# Reading a nanobody interface on HPr

The target was the phosphocarrier protein HPr from a Planctomycetota bacterium: MELRRTVHVVNEQGLHARPCHAVVAMALEYLAELSVCHGEYQVNGKSILSLMTLNAPQGTELLLVASGADAAQLLDVLEDLFRAGFAIGES

The starting binder was a 122-residue nanobody: EVQLQASGGGFVQPGGSLRLSCAASGSTKIRSVVGWFRQAPGKEREFVSAIILGVKITSYYADSVKGRFTISRDNSKNTVYLQMNSLRAEDTATYYCAPAYRYGGEWFPIYWGQGTQVTVSS

Predicted starting complex, target first:
Amino acid sequence: MELRRTVHVVNEQGLHARPCHAVVAMALEYLAELSVCHGEYQVNGKSILSLMTLNAPQGTELLLVASGADAAQLLDVLEDLFRAGFAIGES
Amino acid sequence: EVQLQASGGGFVQPGGSLRLSCAASGSTKIRSVVGWFRQAPGKEREFVSAIILGVKITSYYADSVKGRFTISRDNSKNTVYLQMNSLRAEDTATYYCAPAYRYGGEWFPIYWGQGTQVTVSS
Repeated sequence: MELRRTVHVVNEQGLHARPCHAVVAMALEYLAELSVCHGEYQVNGKSILSLMTLNAPQGTELLLVASGADAAQLLDVLEDLFRAGFAIGES
Repeated sequence: EVQLQASGGGFVQPGGSLRLSCAASGSTKIRSVVGWFRQAPGKEREFVSAIILGVKITSYYADSVKGRFTISRDNSKNTVYLQMNSLRAEDTATYYCAPAYRYGGEWFPIYWGQGTQVTVSS
């Protein structure tokens, strides 16, 4: 069953390399397939290079689309990560 | 924002055991990824253990605690536990649980809650 979750890019530098790496690292812990959509543009959420092509600045709304037995769990962790702005501790 | 609260700390002799609990506050469910972190006085906060509850349950441990600590979740999925056995003075710290993520081979907390003190002393 396909599940969808809207997220927002809240960090100042947008969806640059570090957030893309974090998204992929977490997505790879789950079996579910993941797509990340900006409007009609859709990319593989388990590919760093594909995510980078979104070039999403701060304020961008994205749609996460996941399918698989653990899709809900994957979407929950990614929603939390986006909401926190991809903070990596205090450094 | 989800806040996870750690509890179950206490005073214990070297070689003893404690079980810490991590529960979500309010009506929110515990997330599919929970990490334990600890901070001793004068030291930086460090990763202890994490559990991922996907189709398959996966657990991770810091080298310093492997074989002594076991992370688990109860069948209700409302509480994550850290069973700490063979405790040493070096395990004395404030322990925190938090939703966590992995980046660059390391584990990071997404949010911090209140910790629980574990003191291992003769």

The site was a largely helical face of HPr, with nonpolar Met26, Val77 and Leu81 flanked by acidic Glu29, Asp76 and Asp80. All three nanobody loops (CDR1, CDR2 and CDR3) reached it. Residues are numbered sequentially along each chain, without an antibody scheme.

Every structure and outcome here was computed, and none was measured in an assay. Each design was built on and compared with the parent, meaning the best design so far.

## CDR1 and CDR2 near HPr Val77 and Tyr30

Val33Phe enlarged a CDR1 residue that rested against HPr Val77. The design was predicted to bind worse, and the parent stayed. Phenylalanine still touched Val77, and binder Arg31 gained contact with HPr Asp76. Perhaps the space was too tight for a ring.

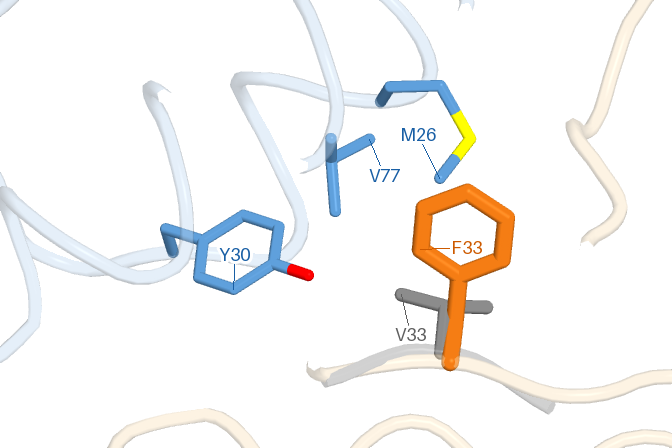
Val33Phe near HPr Met26, Tyr30 and Val77, with the old side chain gray, the new one orange and target residues blue. The close-ups each come from a single predicted structure, whose polar contacts are dashed; the description keeps to bonds found in a majority of the models.

Ile52Asn altered a CDR2 side chain lying against HPr Glu29 and Tyr30. It was predicted to destabilize the complex severely and was dropped. The binder could no longer be placed reliably. A polar amide was probably a poor replacement for hydrocarbon beside the tyrosine ring.

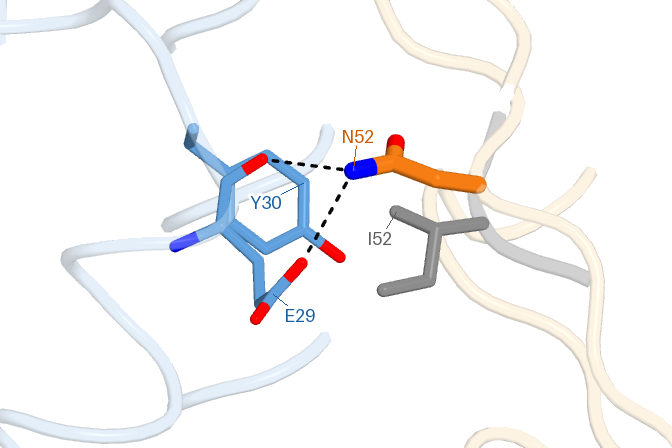
Ile52Asn beside HPr Glu29 and Tyr30.

## CDR3 along the helices

Leu53Ile+Tyr101Met changed CDR2 and CDR3 together. Leu53 had grazed HPr Gln73, while Tyr101 had lain on HPr Ala22, Met26 and Leu81 and hydrogen-bonded to the Ala87 backbone. The pair was predicted to weaken binding and was not kept. Ile53 still grazed Gln73, and Met101 lost the hydrogen bond but added HPr Ile88 to the nonpolar contacts. Binder Ile52 left HPr Tyr30, and Val55 lost its backbone hydrogen bond to HPr Asp70. Neither substitution could be blamed alone.

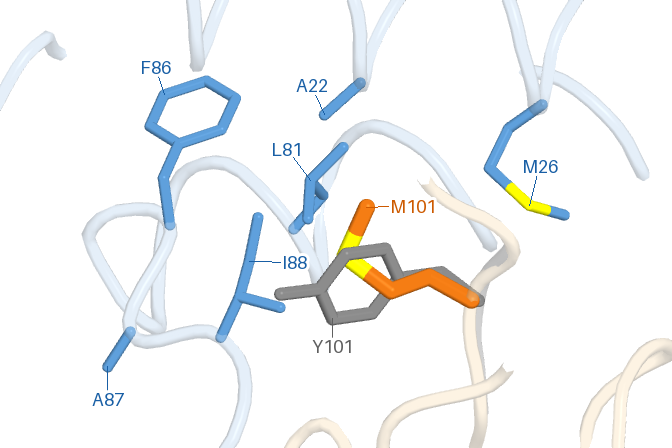
Tyr101Met among HPr Ala22, Met26, Leu81 and Ala87.

Tyr101Gly removed that same well-connected side chain altogether. This design was predicted to bind better and became the parent. Glycine only brushed HPr Met26 and Leu81, but binder Phe108 moved from HPr Ile88 onto Leu81 and Ala87, and Ile110 also reached Leu81. Removing the ring may have let CDR3 settle more closely, outweighing the loss of binder Tyr103's contact with HPr Ala22 and of Val55's bond to HPr Asp70.

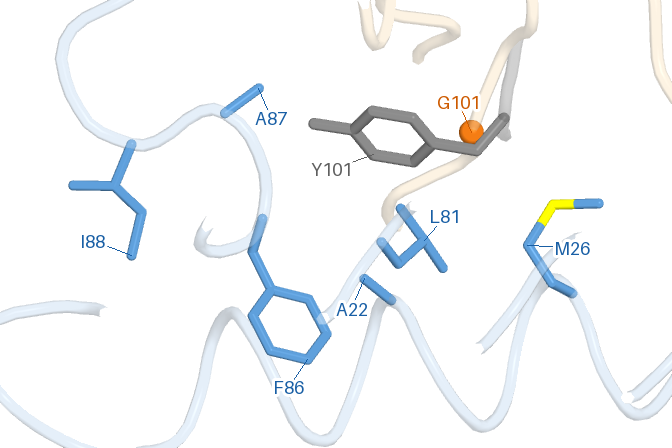
Tyr101Gly among HPr Ala22, Met26, Leu81 and Ala87.

Arg102Pro replaced the arginine that formed a salt bridge with HPr Glu29. Binding was predicted to diminish sharply, so the parent stood. No dependable arrangement of the complex emerged. Proline both removes the charge and constrains the backbone, and either could have mattered.

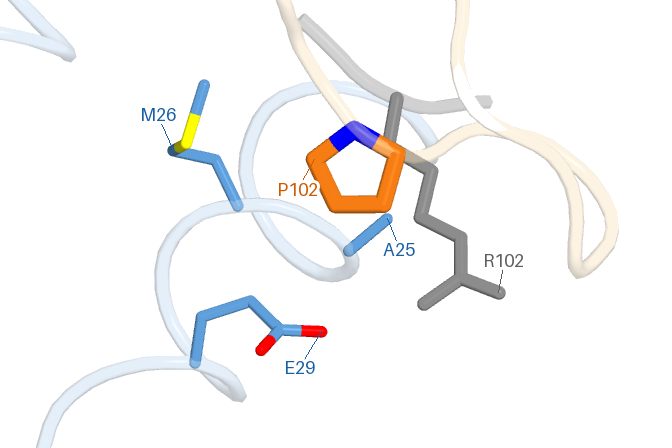
Arg102Pro near HPr Ala25, Met26 and Glu29.

Gly104Leu added a side chain where the binder had just skimmed HPr Ala25. It was predicted to destabilize the complex and was set aside. Leucine only grazed HPr His21. Binder Phe108 shifted from HPr Ala87 back to Ile88, Tyr103 regained HPr Ala22, and Arg31 bridged to HPr Asp76. The loop may have needed glycine's flexibility to keep its seating.

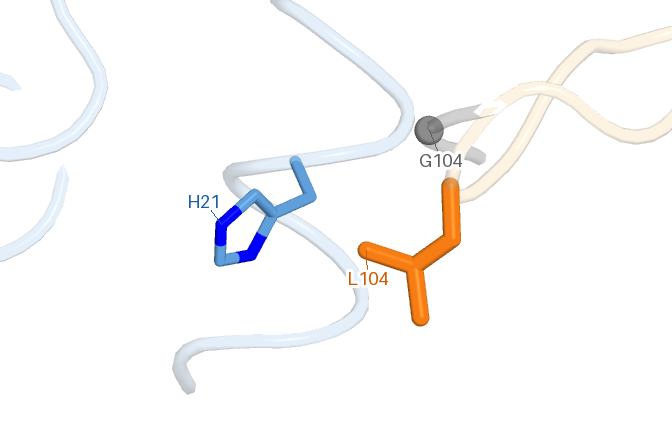
Gly104Leu near HPr His21.

Arg102Pro+Phe108Tyr combined removal of the bridge to HPr Glu29 with a hydroxyl on the ring touching HPr Leu81 and Ala87. The design was predicted to bind far worse and was discarded. Its position on the target was uncertain. Since proline alone had done the same, this revealed little about Tyr108.

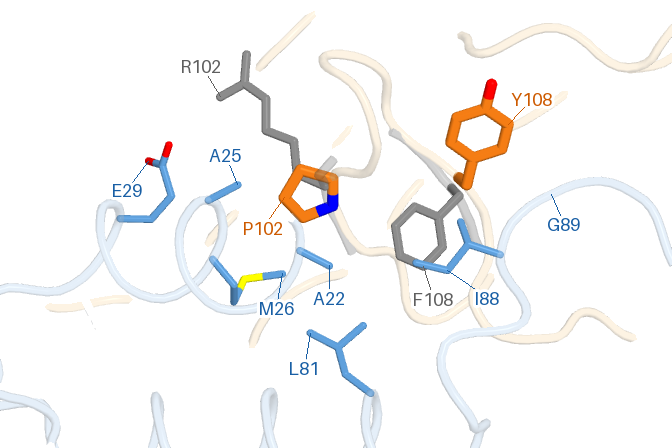
Arg102Pro+Phe108Tyr near HPr Met26, Glu29 and Leu81.

## CDR1 and CDR2 near HPr Asp76, Val77 and Asp70

Lys29Ser shortened a CDR1 residue that formed a salt bridge with HPr Asp76. Predicted binding was essentially unchanged, and the parent was retained. Serine made no lasting contact, while binder Arg31 came to rest against Asp76. The lysine's bridge seemed dispensable, possibly because the arginine served the same acidic patch.

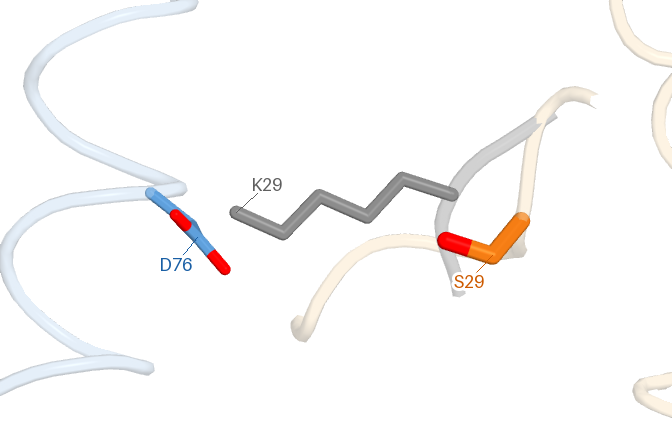
Lys29Ser near HPr Asp76.

Val33Arg introduced a long, charged side chain where valine now touched HPr Met26 and Val77. It was predicted to weaken binding greatly and went no further. The complex had no trustworthy geometry. As with phenylalanine, crowding was plausible, here compounded by a charge among nonpolar neighbors.

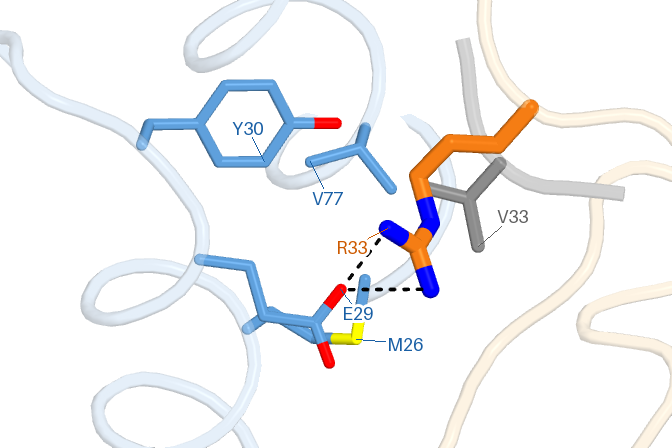
Val33Arg among HPr Met26, Glu29, Tyr30 and Val77.

Val55Ile added one carbon to a CDR2 residue nestled against HPr Leu31, Ala69 and Asp70. This was predicted to diminish binding, leaving the parent in place. Isoleucine kept Leu31 and Asp70 but lost Ala69, suggesting that valine matched the local shape more closely.

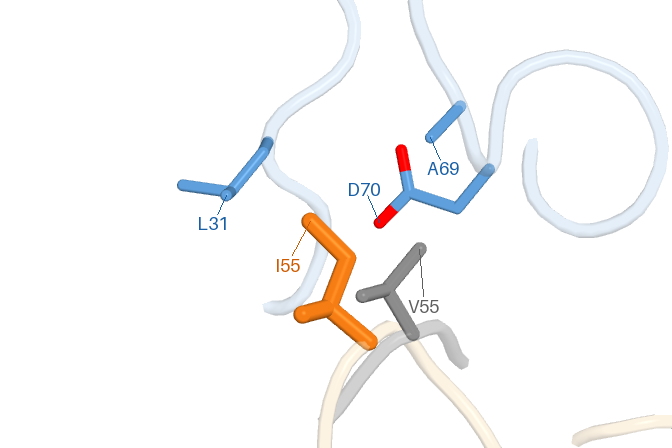
Val55Ile against HPr Leu31, Ala69 and Asp70.

## The base of CDR3

Tyr111Gly removed a ring that leaned on HPr Ala84. The substitution was predicted to stabilize the complex and was carried forward. Glycine had no steady target contact, but binder Val55 recovered its backbone hydrogen bond to HPr Asp70. A gain so far from the substitution suggested a small adjustment in how the whole nanobody sat.

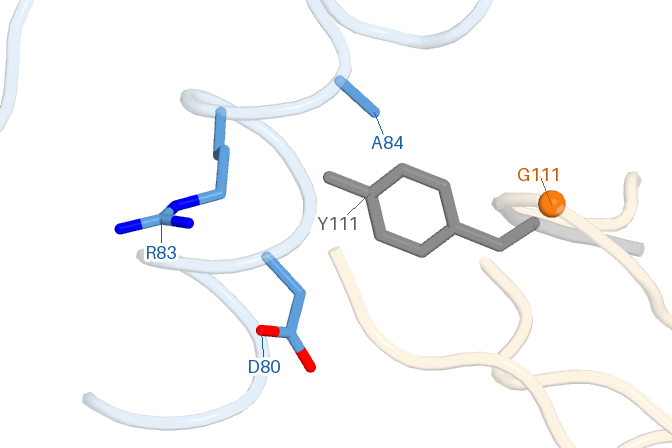
Tyr111Gly near HPr Asp80, Arg83 and Ala84.

## Around HPr Tyr30, Asp70 and Gln73

Ile52Arg+Gly54Ile changed two CDR2 positions. Ile52 had rested on HPr Glu29 and Tyr30, and Gly54 had lightly touched HPr Tyr30 and Asp70. The pair was predicted to destabilize the complex markedly and was rejected. No reliable placement was found. Lost nonpolar contact at 52 or excess bulk at 54 could have been responsible, but the effects were not separable.

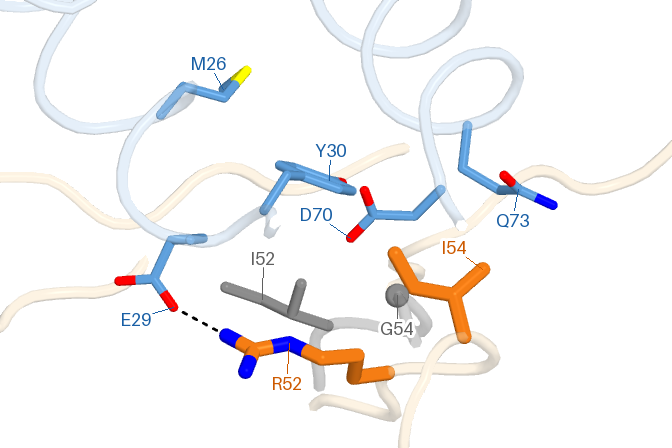
Ile52Arg+Gly54Ile near HPr Glu29, Tyr30, Asp70 and Gln73.

Ser32Leu replaced a CDR1 serine that sat against HPr Gln73 and hydrogen-bonded to its backbone and to HPr Tyr30. The design was predicted to bind much worse, and the parent remained. Its docking was too uncertain to read contacts from. Leucine lacks a hydroxyl and needs more room, so it probably could not fit this polar niche.

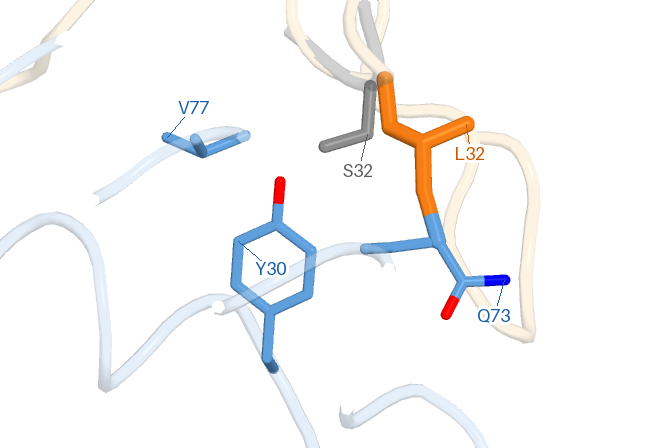
Ser32Leu among HPr Tyr30, Gln73 and Val77.

Leu53Gly removed a side chain that had only glancing contact with HPr Gln73. It was predicted to weaken binding and was not adopted. Glycine brushed HPr Tyr30 and Gln73, while binder Ser32 lost its bond to the Gln73 backbone and Val55 lost its bond to HPr Asp70. Leucine may have helped hold the neighboring loops in shape.

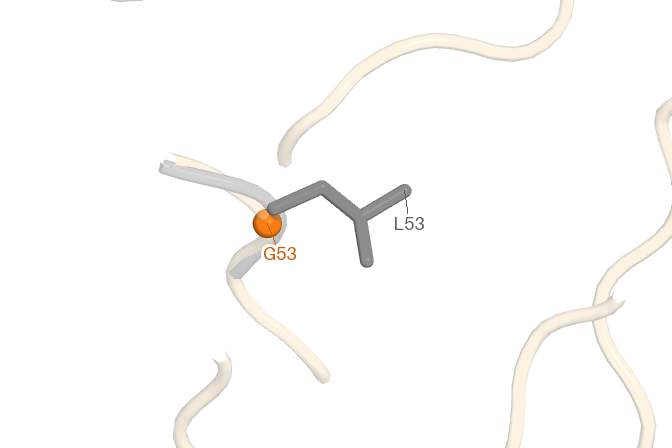
Leu53Gly, with no target residue close enough to be drawn.

Arg31Asn+Val55Leu altered both CDR1 and CDR2. Arg31 had formed salt bridges with HPr Asp76 and Asp80, and Val55 had touched HPr Leu31, Ala69 and Asp70, bonding to the last through the backbone. Together they were predicted to diminish binding severely and were dropped. The binder's placement became unreliable. Lost charge pairing and a poorer fit at 55 were both plausible, and neither was isolated.

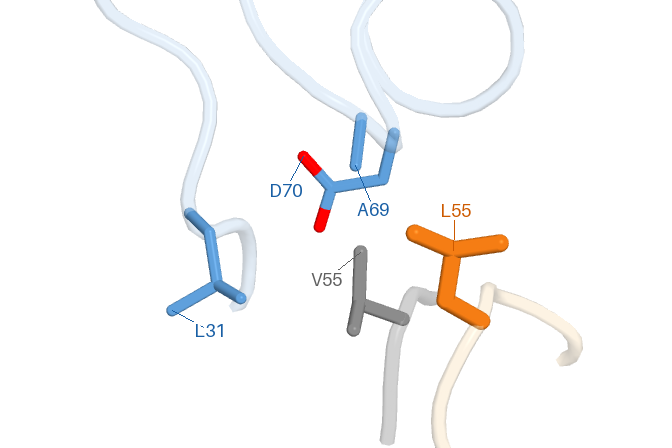
Val55Leu against HPr Leu31, Ala69 and Asp70.

## Light contacts in CDR3 and CDR2

Pro109Ala changed a CDR3 residue that skimmed HPr Ala87. It was predicted to boost binding and entered the parent. Alanine skimmed the same residue, so contacts did not explain the gain. Relaxing proline's constraint between binder Phe108 and Ile110 was one possibility.

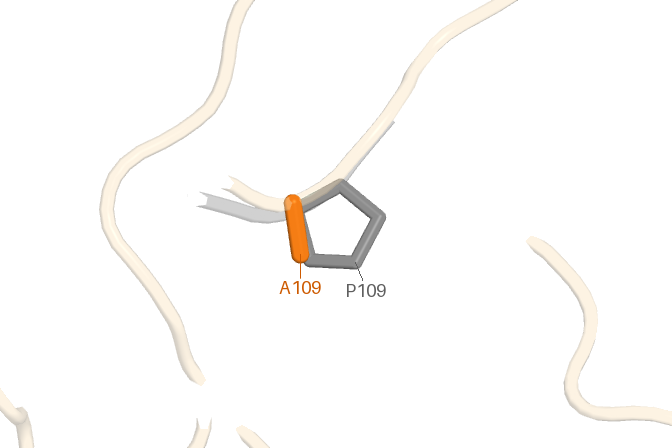
Pro109Ala, with no target residue close enough to be drawn.

Thr58Lys placed a positive charge where threonine had grazed HPr Glu29. The design was predicted to bind worse and was not kept. Lysine did form a salt bridge with Glu29, but binder Tyr60 stopped resting against that glutamate, and Val55 lost its bond to HPr Asp70. The new bridge apparently cost more in displaced contacts than it supplied.

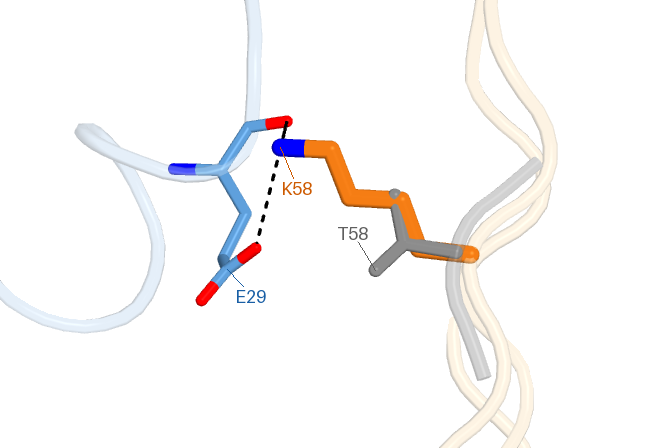
Thr58Lys beside HPr Glu29.

## Between HPr Val77 and Tyr30

Val33Ala+Gly54Ala trimmed the valine touching HPr Met26 and Val77 and added a methyl group to the glycine near HPr Tyr30 and Asp70. The pair was predicted to strengthen binding and became the parent. Ala33 kept only Val77, and Ala54 settled against Tyr30. Binder Arg102 gained HPr Ala25, while Trp107 left HPr Met26. A closer fit was a reasonable inference, though neither alanine could be credited separately.

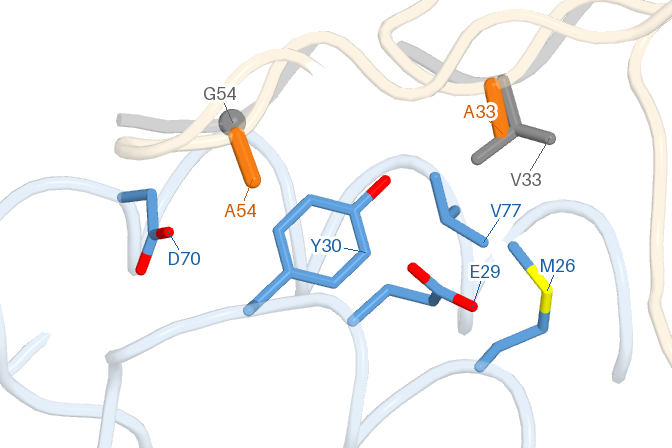
Val33Ala+Gly54Ala near HPr Met26, Tyr30, Asp70 and Val77.

## The whole interface

The best design carried Val33Ala+Gly54Ala+Tyr101Gly+Pro109Ala+Tyr111Gly. It was predicted to bind far better than the start, with a confidently modelled interface.

Its sequence was: EVQLQASGGGFVQPGGSLRLSCAASGSTKIRSAVGWFRQAPGKEREFVSAIILAVKITSYYADSVKGRFTISRDNSKNTVYLQMNSLRAEDTATYYCAPAGRYGGEWFAIGWGQGTQVTVSS

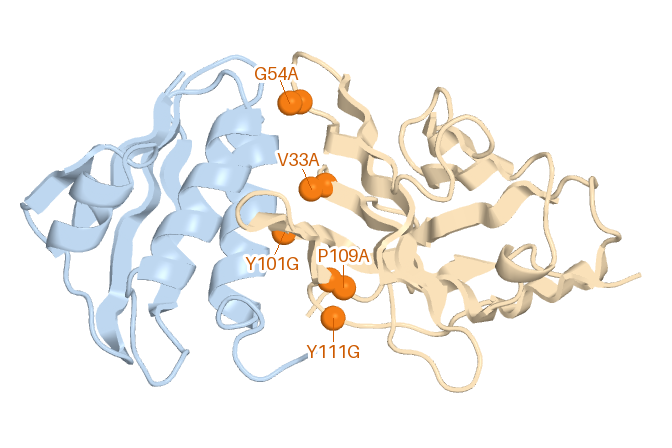
The final complex, with HPr pale blue, the binder pale orange and side chains that differ from the start as orange spheres.

## What this face of HPr wanted

The predictions favored a small hydrogen-bonding serine at binder position 32, facing HPr Tyr30 and Gln73, and nonpolar Ile52 against HPr Tyr30. Val55 suited HPr Leu31, Ala69 and Asp70, with Leu53 apparently supporting its loop. Arg102 supplied the charge partner for HPr Glu29, joined by a hydrogen bond from framework Tyr60.

Binder Arg31 paired with HPr Asp80, Phe108 and Ile110 provided nonpolar cover for HPr Leu81, and Tyr103 lay against HPr Arg18 and His21. These contacts were present in the best design, although none of those residues was substituted alone.

Around them, the predictions favored small side chains: glycine at 101, 104 and 111, alanine at 109, and alanines at 33 and 54 as a pair. They argued against bulk at 32, 33 and 104, a polar residue at 52, proline at 102, enlarging Val55, and a lysine at 58 crowding HPr Glu29. A substitution was best judged by its effect on the whole interface, since removing a contact could improve predicted binding and adding a salt bridge could weaken it.